Designing a minibinder against transcriptional coactivator p15 (PC4)

The starting design is an 86-residue helical minibinder that lays its N-terminus, first helix and a long acidic loop against PC4 from Candidatus Omnitrophica bacterium ADurb.Bin277. All structures here are predicted, and every binding outcome is inferred from them, not measured.

Target sequence: METTTAVQNEKTENVVLCDVPRKGNEVYRISRNEFKGERYVDIRIFFRGKDDATQLIPTTKGVCFPEKIREDIIAGLILARKAPEVECPKGERFRSVTILDIPVAETEQFRISKGSGAKNAFVDIRKFFQPQKDGAFVPSKTKGVTILGSSLDEVITGLMRTEPDQAA

Starting binder: QPYSKEELKEILYRAFGIGPPGDEDEPYGYGYTLKDKLKNMSPEQREIFLAEIKAKAEGILPSPEDQKAFEQLLNELIQEEAADNQ

The two are predicted to dock like this:
């Protein structure tokens, strides 16, 4: 007689490092993952569903970058924190300035920018790509995350973690 | 406690990136409106896309009633897009 053993299907390499409050039922989740031997850091907005017992639901608003540029991302966020506030001109939805560009491939980079909209200051981390050789880099509409100014310190602290957040 | 129509729209916006342009707290919105997404698809691509949304929603929504209401919302929004294009 052989016992049937339940085998867990594909195990993710995802490790949640911390959740940073954003607003309402949303958080910025900072996680580490591994895919085909490469390590990545993900910063993504999650929200809690109405009836969910314990789990947060990911949104499409997030950025995933290689572990090897993690320190450059942290340095860029610290620079953005120290940079002067950006004034949004009358009649514009938002205004931002580039803080740091971090190349990851010939035609791809991550950009950290600081800006303001009508009511709030923010720092944006976003993938940029170069659709034409020697042309301008353009932002990805979807591969990015906007960090509210009120959350920036905690996001920086969360990115510095190498282990999951522990209860005090 | 069933999801309201408004709550189901929020699932569509947040989890699937399909919704109105961004708000004043963000330089970028939800990516694409439903109209923009659908107009760039063949009928076959639309069927695959909608099937993928329905499958993912089953993992998010806890009850068959909410899953059915979500499906009905999608169908209503698609019919509204068709009417707007005549």
């Amino acid at each position: 007689m052989e016992t049937t053993t339940a085998v867990q299907n594909e195990k993710t390499e995802n490790v949640v490092l911390c959740d940073v409050p954003r607003k309402g039922n949303e958080v910025y989740r900072i996680s580490r993952n591994e895919f085909k031997g490469e390590r990545y850091v993900d910063i993504r907005i999650f929200f809690r569903g109405k009836d969910d017992a314990t789990q947060l639901i990911p949104t499409t608003k997030g950025v995933c970058f290689p572990e090897k540029i993690r320190e450059d991302i942290i340095a860029g966020l610290i620079l953005a924190r120290k940079a002067p506030e950006v004034e949004c001109p009358k009649g514009e939805r938002f205004r931002s300035v580039t803080i740091l560009d971090i190349p990851v491939a010939e035609t791809e980079q991550f950009r950290i920018s600081k800006g303001s909209g009508a009511k709030n200051a923010f720092v944006d981390i976003r993938k940029f790509f170069q659709p034409q050789k020697d042309g301008a880099f353009v932002p990805s509409k979807t591969k990015g995350v906007t960090i509210l100014g009120s959350s920036l310190d905690e996001v920086i602290t969360g990115l510095m973690r190498t282990e999951p957040d522990q209860a005090a | 406690q069933p999801y309201s129509k408004e709550e189901l729209k929020e699932i569509l916006y947040r989890a699937f990136g399909i919704g109105p342009p961004g708000d004043e707290d963000e330089p970028y919105g939800y990516g694409y409106t439903l109209k923009d997404k659908l107009k760039n698809m063949s009928p076959e691509q639309r069927e695959i896309f909608l099937a993928e949304i329905k499958a993912k929603a089953e993992g998010i929504l806890p009850s068959p009633e909410d899953q059915k209401a979500f499906e009905q919302l999608l169908n209503e929004l698609i019919q509204e897009e068709a009417a707007d294009n005549q």

Binder Gln1, Pro2, Tyr3 and Glu7 gather around target Lys50, while binder Arg14 reaches target Asn25, Glu26, Phe47 and Thr60. The loop's acids face target Arg22, Lys23, Lys61 and Lys119. Just beyond them, binder Pro27 rests on target Phe94, Phe122 and Thr146, and binder Tyr28 on target Arg126 and Pro139. All mutations below are in the binder.

1. Mutating glutamate 26 to threonine leaves predicted binding about the same. Salt bridges to target Arg22 and Lys61 give way to packing against target Thr146, which may offset their loss. The starting sequence remains the working design.

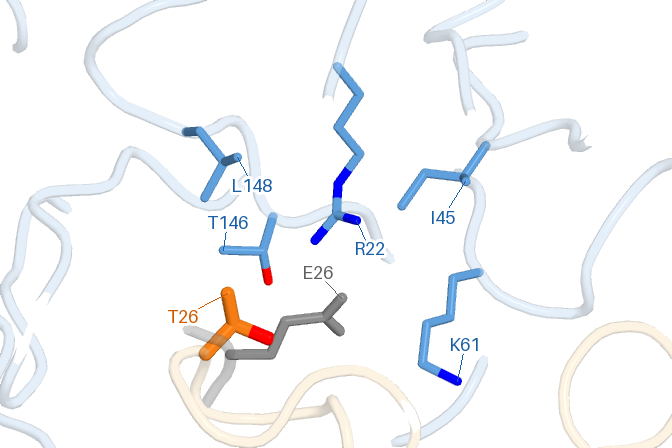
Glutamate 26 (gray) to threonine (orange), with target residues including Arg22, Lys61 and Thr146 in blue. Each close-up shows one of several predicted models, with close polar atoms joined by dashes; the text counts only contacts that most of the models share.

2. With alanine 15 to glycine, aspartate 25 to glutamate and glutamate 26 to serine, predicted binding is much weaker. No reliable pose emerges, so the cause is unclear. Glycine may loosen the first helix, and both original acids formed salt bridges to the target.

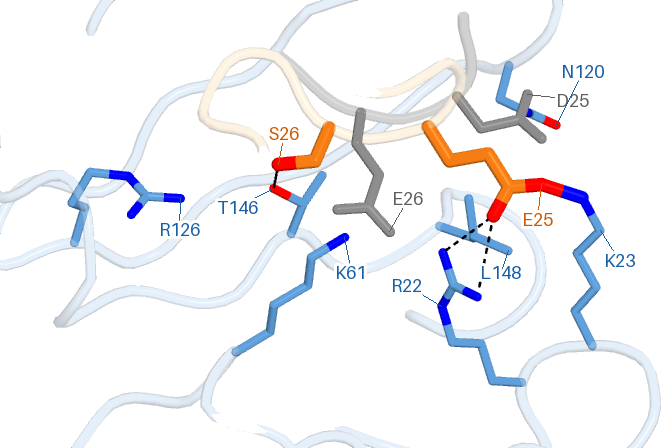
Aspartate 25 to glutamate and glutamate 26 to serine, near target Arg22, Lys23 and Lys61.

3. Combining alanine 15 to glutamine, tyrosine 28 to methionine and tyrosine 30 to tryptophan makes predicted binding far weaker. Again the binder cannot be placed with confidence. Glutamine might crowd the space beside target Phe47 and Ile57, but no single mutation can be blamed.

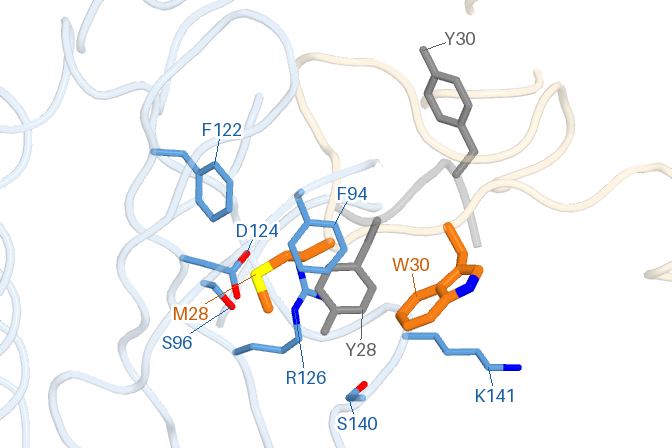
Tyrosine 28 to methionine and tyrosine 30 to tryptophan, near target Phe94, Phe122 and Arg126.

4. Changing glutamate 26 to aspartate gives stronger predicted binding. The shorter acid gives up its salt bridges and hydrogen-bonds to target Thr146, despite the like charge of target Asp124 nearby. Binder Asp23 now pairs with target Arg22 and Lys23, while binder Glu24 loses target Lys119. The loop seems to fit better this way, and this becomes the working design.

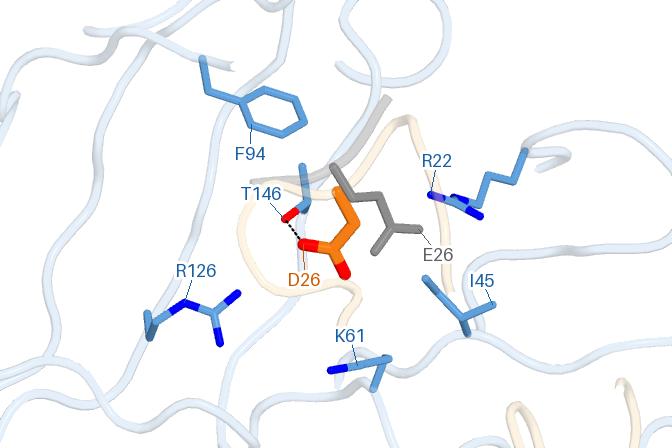
Glutamate 26 to aspartate, among target Arg22, Lys61 and Thr146.

5. Tyrosine 30 to glutamate, proline 62 to lysine and glutamate 80 to lysine together make predicted binding stronger. Binder Lys62 lies against target Asp51 and makes a backbone hydrogen bond to it, where proline had no lasting contact. Position 30 lets go of target Arg93, position 80 stays off the interface, and binder Glu24 regains target Lys119. Lys62 is a plausible contributor, though its share is not isolated. All three mutations carry forward.

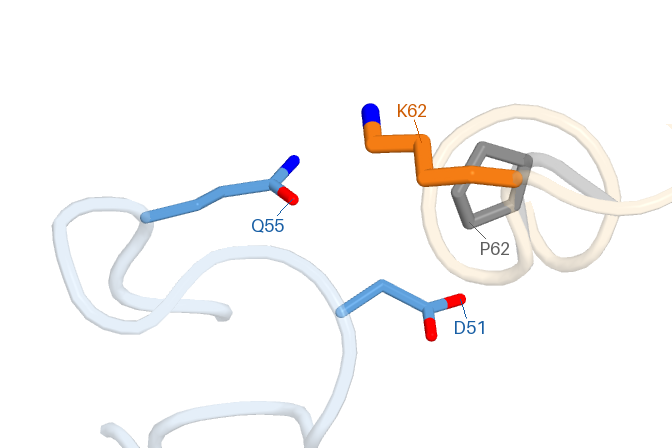
Proline 62 to lysine, beside target Asp51 and Gln55.

6. Swapping proline 64 to glutamate has no clear effect on predicted binding. Neither residue engages the target from this spot in the fourth helix, and the working design keeps proline.

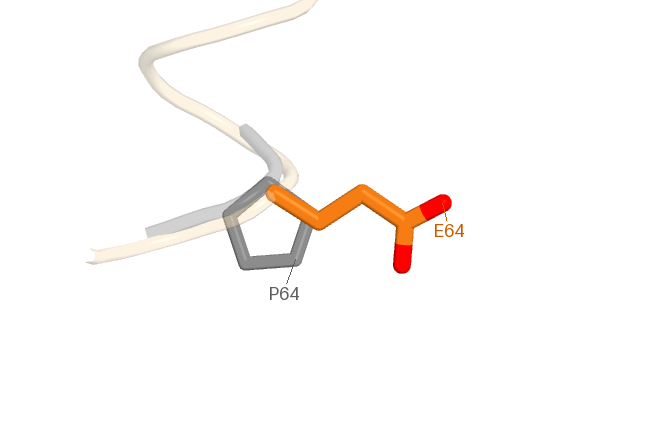
Proline 64 to glutamate, with no target residue close enough to draw.

7. After mutating glutamate 58 to alanine, predicted binding is essentially unchanged. This third-helix position has no stable target contact either way, so its charge probably matters little. The mutation is not kept.

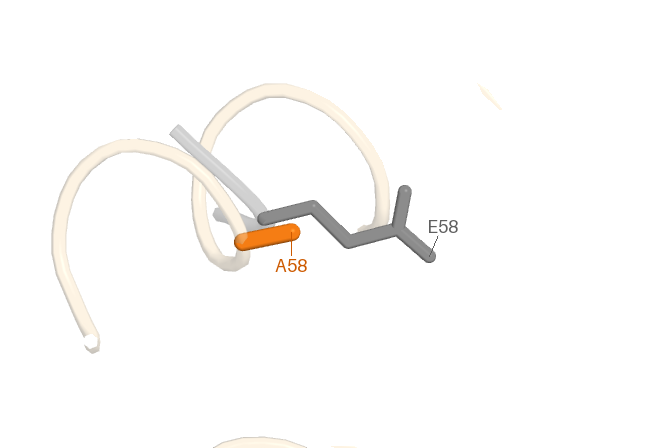
Glutamate 58 to alanine, with no target residue in drawing range.

8. The design with glycine 29 to tyrosine, aspartate 36 to glutamate and arginine 46 to glutamine has much weaker predicted binding. The new tyrosine only grazes target Lys61 and Arg93, and binder Asp23 leaves target Arg22 and Lys23 for Lys61. Positions 36 and 46 lie off the interface, which points toward a disturbed loop without clearing them.

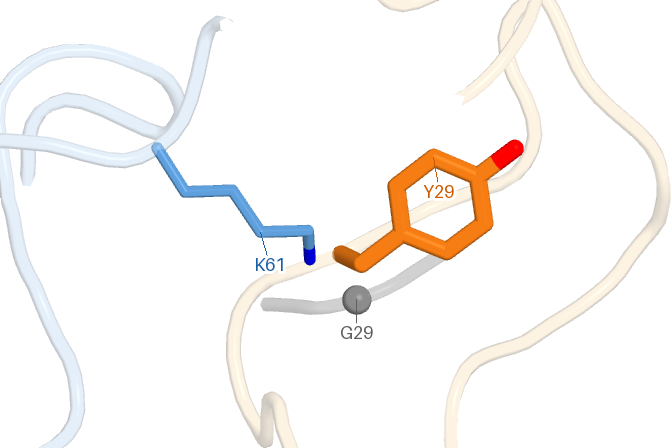
Glycine 29 to tyrosine, next to target Lys61.

9. Trimming glutamine 1 to glycine keeps predicted binding level. In the working design this glutamine only brushes target Lys50, and glycine is similarly peripheral, so there seems little to lose. Glutamine stays.

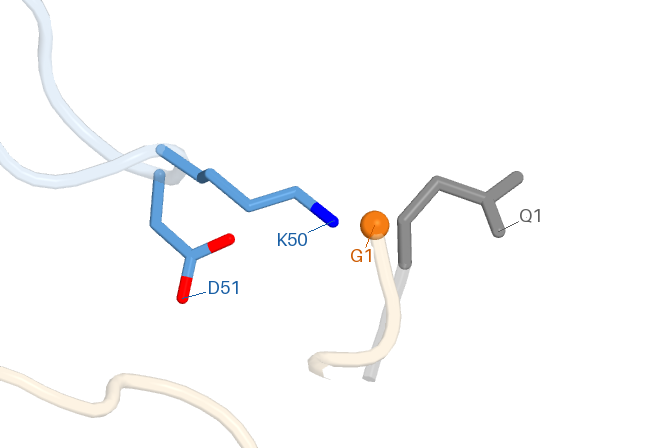
Glutamine 1 to glycine, near target Lys50 and Asp51.

10. With glycine 29 to tyrosine alone, predicted binding is weaker. Binder Asp23 again loses target Arg22 and Lys23, and new contacts from binder Tyr13 and Asp26 to target Lys61 apparently do not compensate. Glycine may permit a loop shape that tyrosine disfavors. The drop is smaller than in design 8, suggesting that the other mutations there added to it.

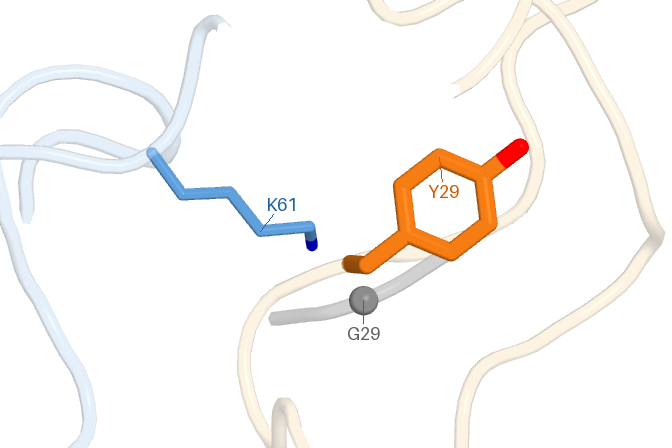
Glycine 29 to tyrosine, shown with target Lys61.

11. Mutating glutamate 7 to isoleucine, isoleucine 11 to valine and glutamate 24 to lysine leaves predicted binding far weaker. There is no trustworthy pose to inspect. The two glutamates had paired with target Lys50 and Lys119, so lost charge complementarity is a reasonable guess.

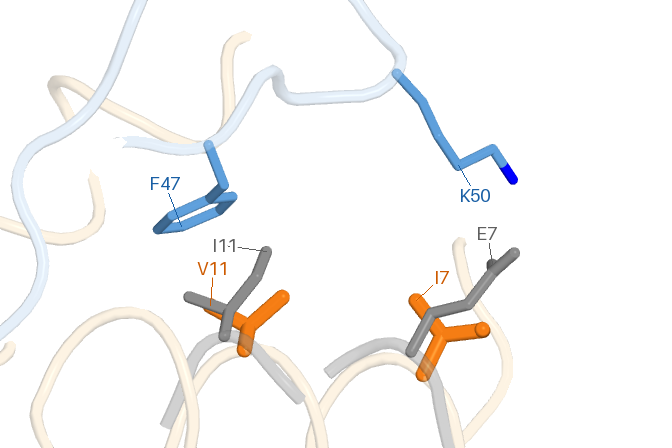
Glutamate 7 to isoleucine and isoleucine 11 to valine, overlaid on the earlier pose beside target Phe47 and Lys50.

12. For tyrosine 3 to phenylalanine, lysine 62 to proline and aspartate 66 to leucine, predicted binding is much weaker. Phenylalanine lacks the hydroxyl that bonded to the backbone of target Lys50, and binder Pro2 and Glu7 lose that lysine too. Binder Pro62 rests on target Gln55 and Ile57 instead of Asp51. Any relief from removing the acid at position 66, near target Asp51, appears outweighed.

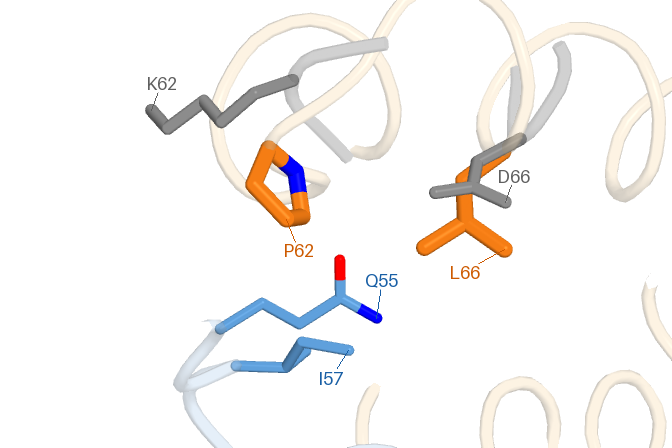
Lysine 62 to proline and aspartate 66 to leucine near target Gln55 and Ile57, with the old binder overlaid on the new pose.

13. Changing tyrosine 3 to lysine makes predicted binding much weaker. Lysine gains a salt bridge to target Asp51, but the tyrosine's hydrogen bond and packing at target Lys50 disappear, as does binder Pro2's backbone bond there. The tyrosine probably organizes this whole cluster.

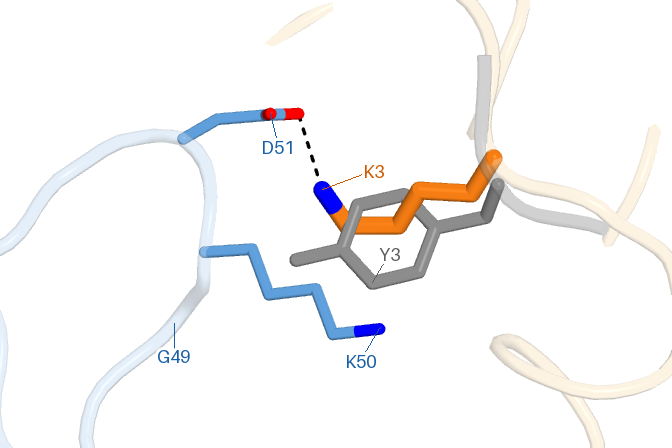
Tyrosine 3 to lysine, by target Gly49, Lys50 and Asp51.

14. Weaker or stronger aside from size, is not at issue here.

14. Mutating proline 27 to tyrosine yields weaker predicted binding. Tyrosine still covers target Phe94, Phe122 and Thr146 and adds Gly117, but neighboring binder Asp26 loses its hold on target Thr146. Proline's compact, rigid ring may be what positions that aspartate.

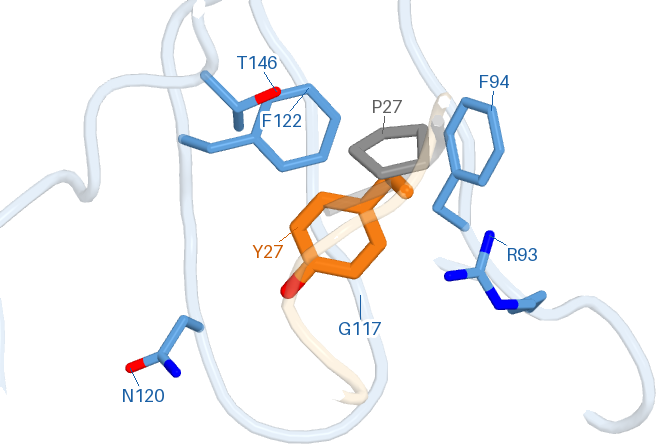
Proline 27 to tyrosine, among target Phe94, Gly117, Phe122 and Thr146.

15. With lysine 62 to arginine, predicted binding comes out weaker. Arginine forms a salt bridge to target Asp52, replacing the packing and backbone hydrogen bond at target Asp51. Since the charge is unchanged, the fit against Asp51 seems to be what counts.

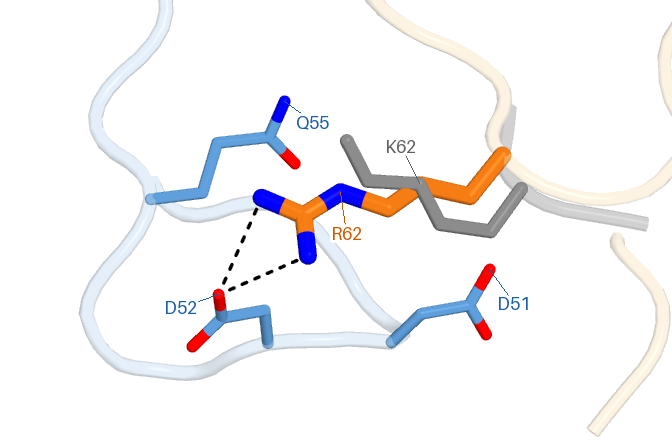
Lysine 62 to arginine, near target Asp51, Asp52 and Gln55.

16. Switching arginine 14 to histidine results in far weaker predicted binding. Histidine keeps the contact with target Phe47 and the backbone bond to Thr60, but loses the hydrogen bond to target Asn25 and the salt bridge to target Glu26. Being short and mostly neutral, it is likely a poor stand-in. Binder Asp23 also loses its salt bridges.

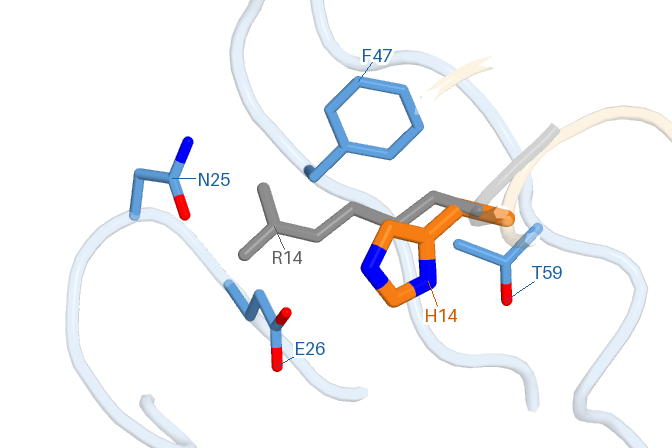
Arginine 14 to histidine, with target Asn25, Glu26, Phe47 and Thr59.

17. When the mutation is arginine 14 to glutamine, predicted binding is again much weaker. Glutamine hydrogen-bonds to target Glu26 and retains Phe47 and Thr60, yet has no salt bridge and misses target Asn25. Both replacements suggest that this site needs arginine's reach and positive charge.

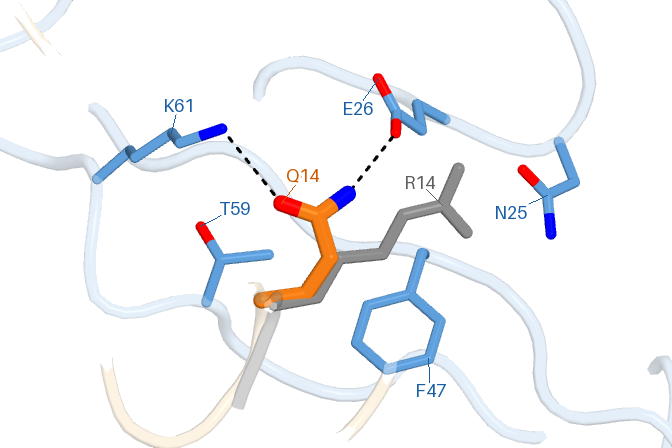
Arginine 14 to glutamine, with target Asn25, Glu26, Phe47 and Lys61.

The best overall is design 5, whose predicted binding is much stronger than the start's, with a confidently modelled interface. It carries glutamate 26 to aspartate, tyrosine 30 to glutamate, proline 62 to lysine and glutamate 80 to lysine.

Final binder: QPYSKEELKEILYRAFGIGPPGDEDDPYGEGYTLKDKLKNMSPEQREIFLAEIKAKAEGILKSPEDQKAFEQLLNELIQKEAADNQ

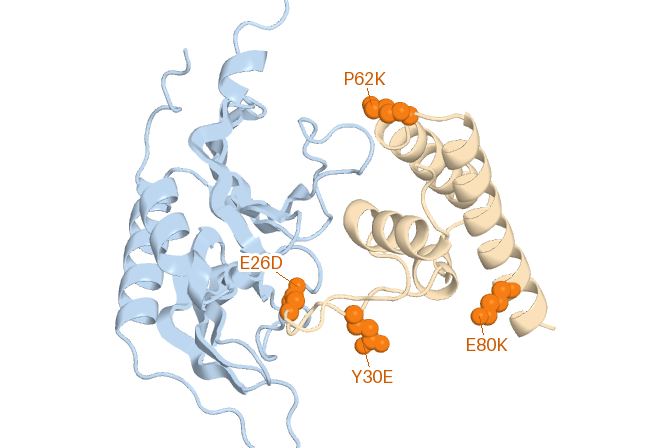
The final complex, with the target pale blue, the binder pale orange and side chains that differ from the start as orange spheres.

Against this target, the predictions favor binder Tyr3, accompanied by Glu7, around target Lys50, and binder Arg14 spanning target Asn25, Glu26 and Phe47. They favor acids at binder positions 23 to 25 facing target Arg22, Lys23 and Lys119, then a short aspartate at 26 for target Thr146 and a proline at 27 on target Phe94 and Phe122. At binder position 62, lysine against target Asp51 is preferred to arginine.

They argue against tyrosine's bulk at binder positions 27 and 29, shorter neutral side chains at 14, and trading the contacts of Tyr3 or Lys62 for a new salt bridge. The mutations tried at binder positions 1, 58 and 64 make little predicted difference.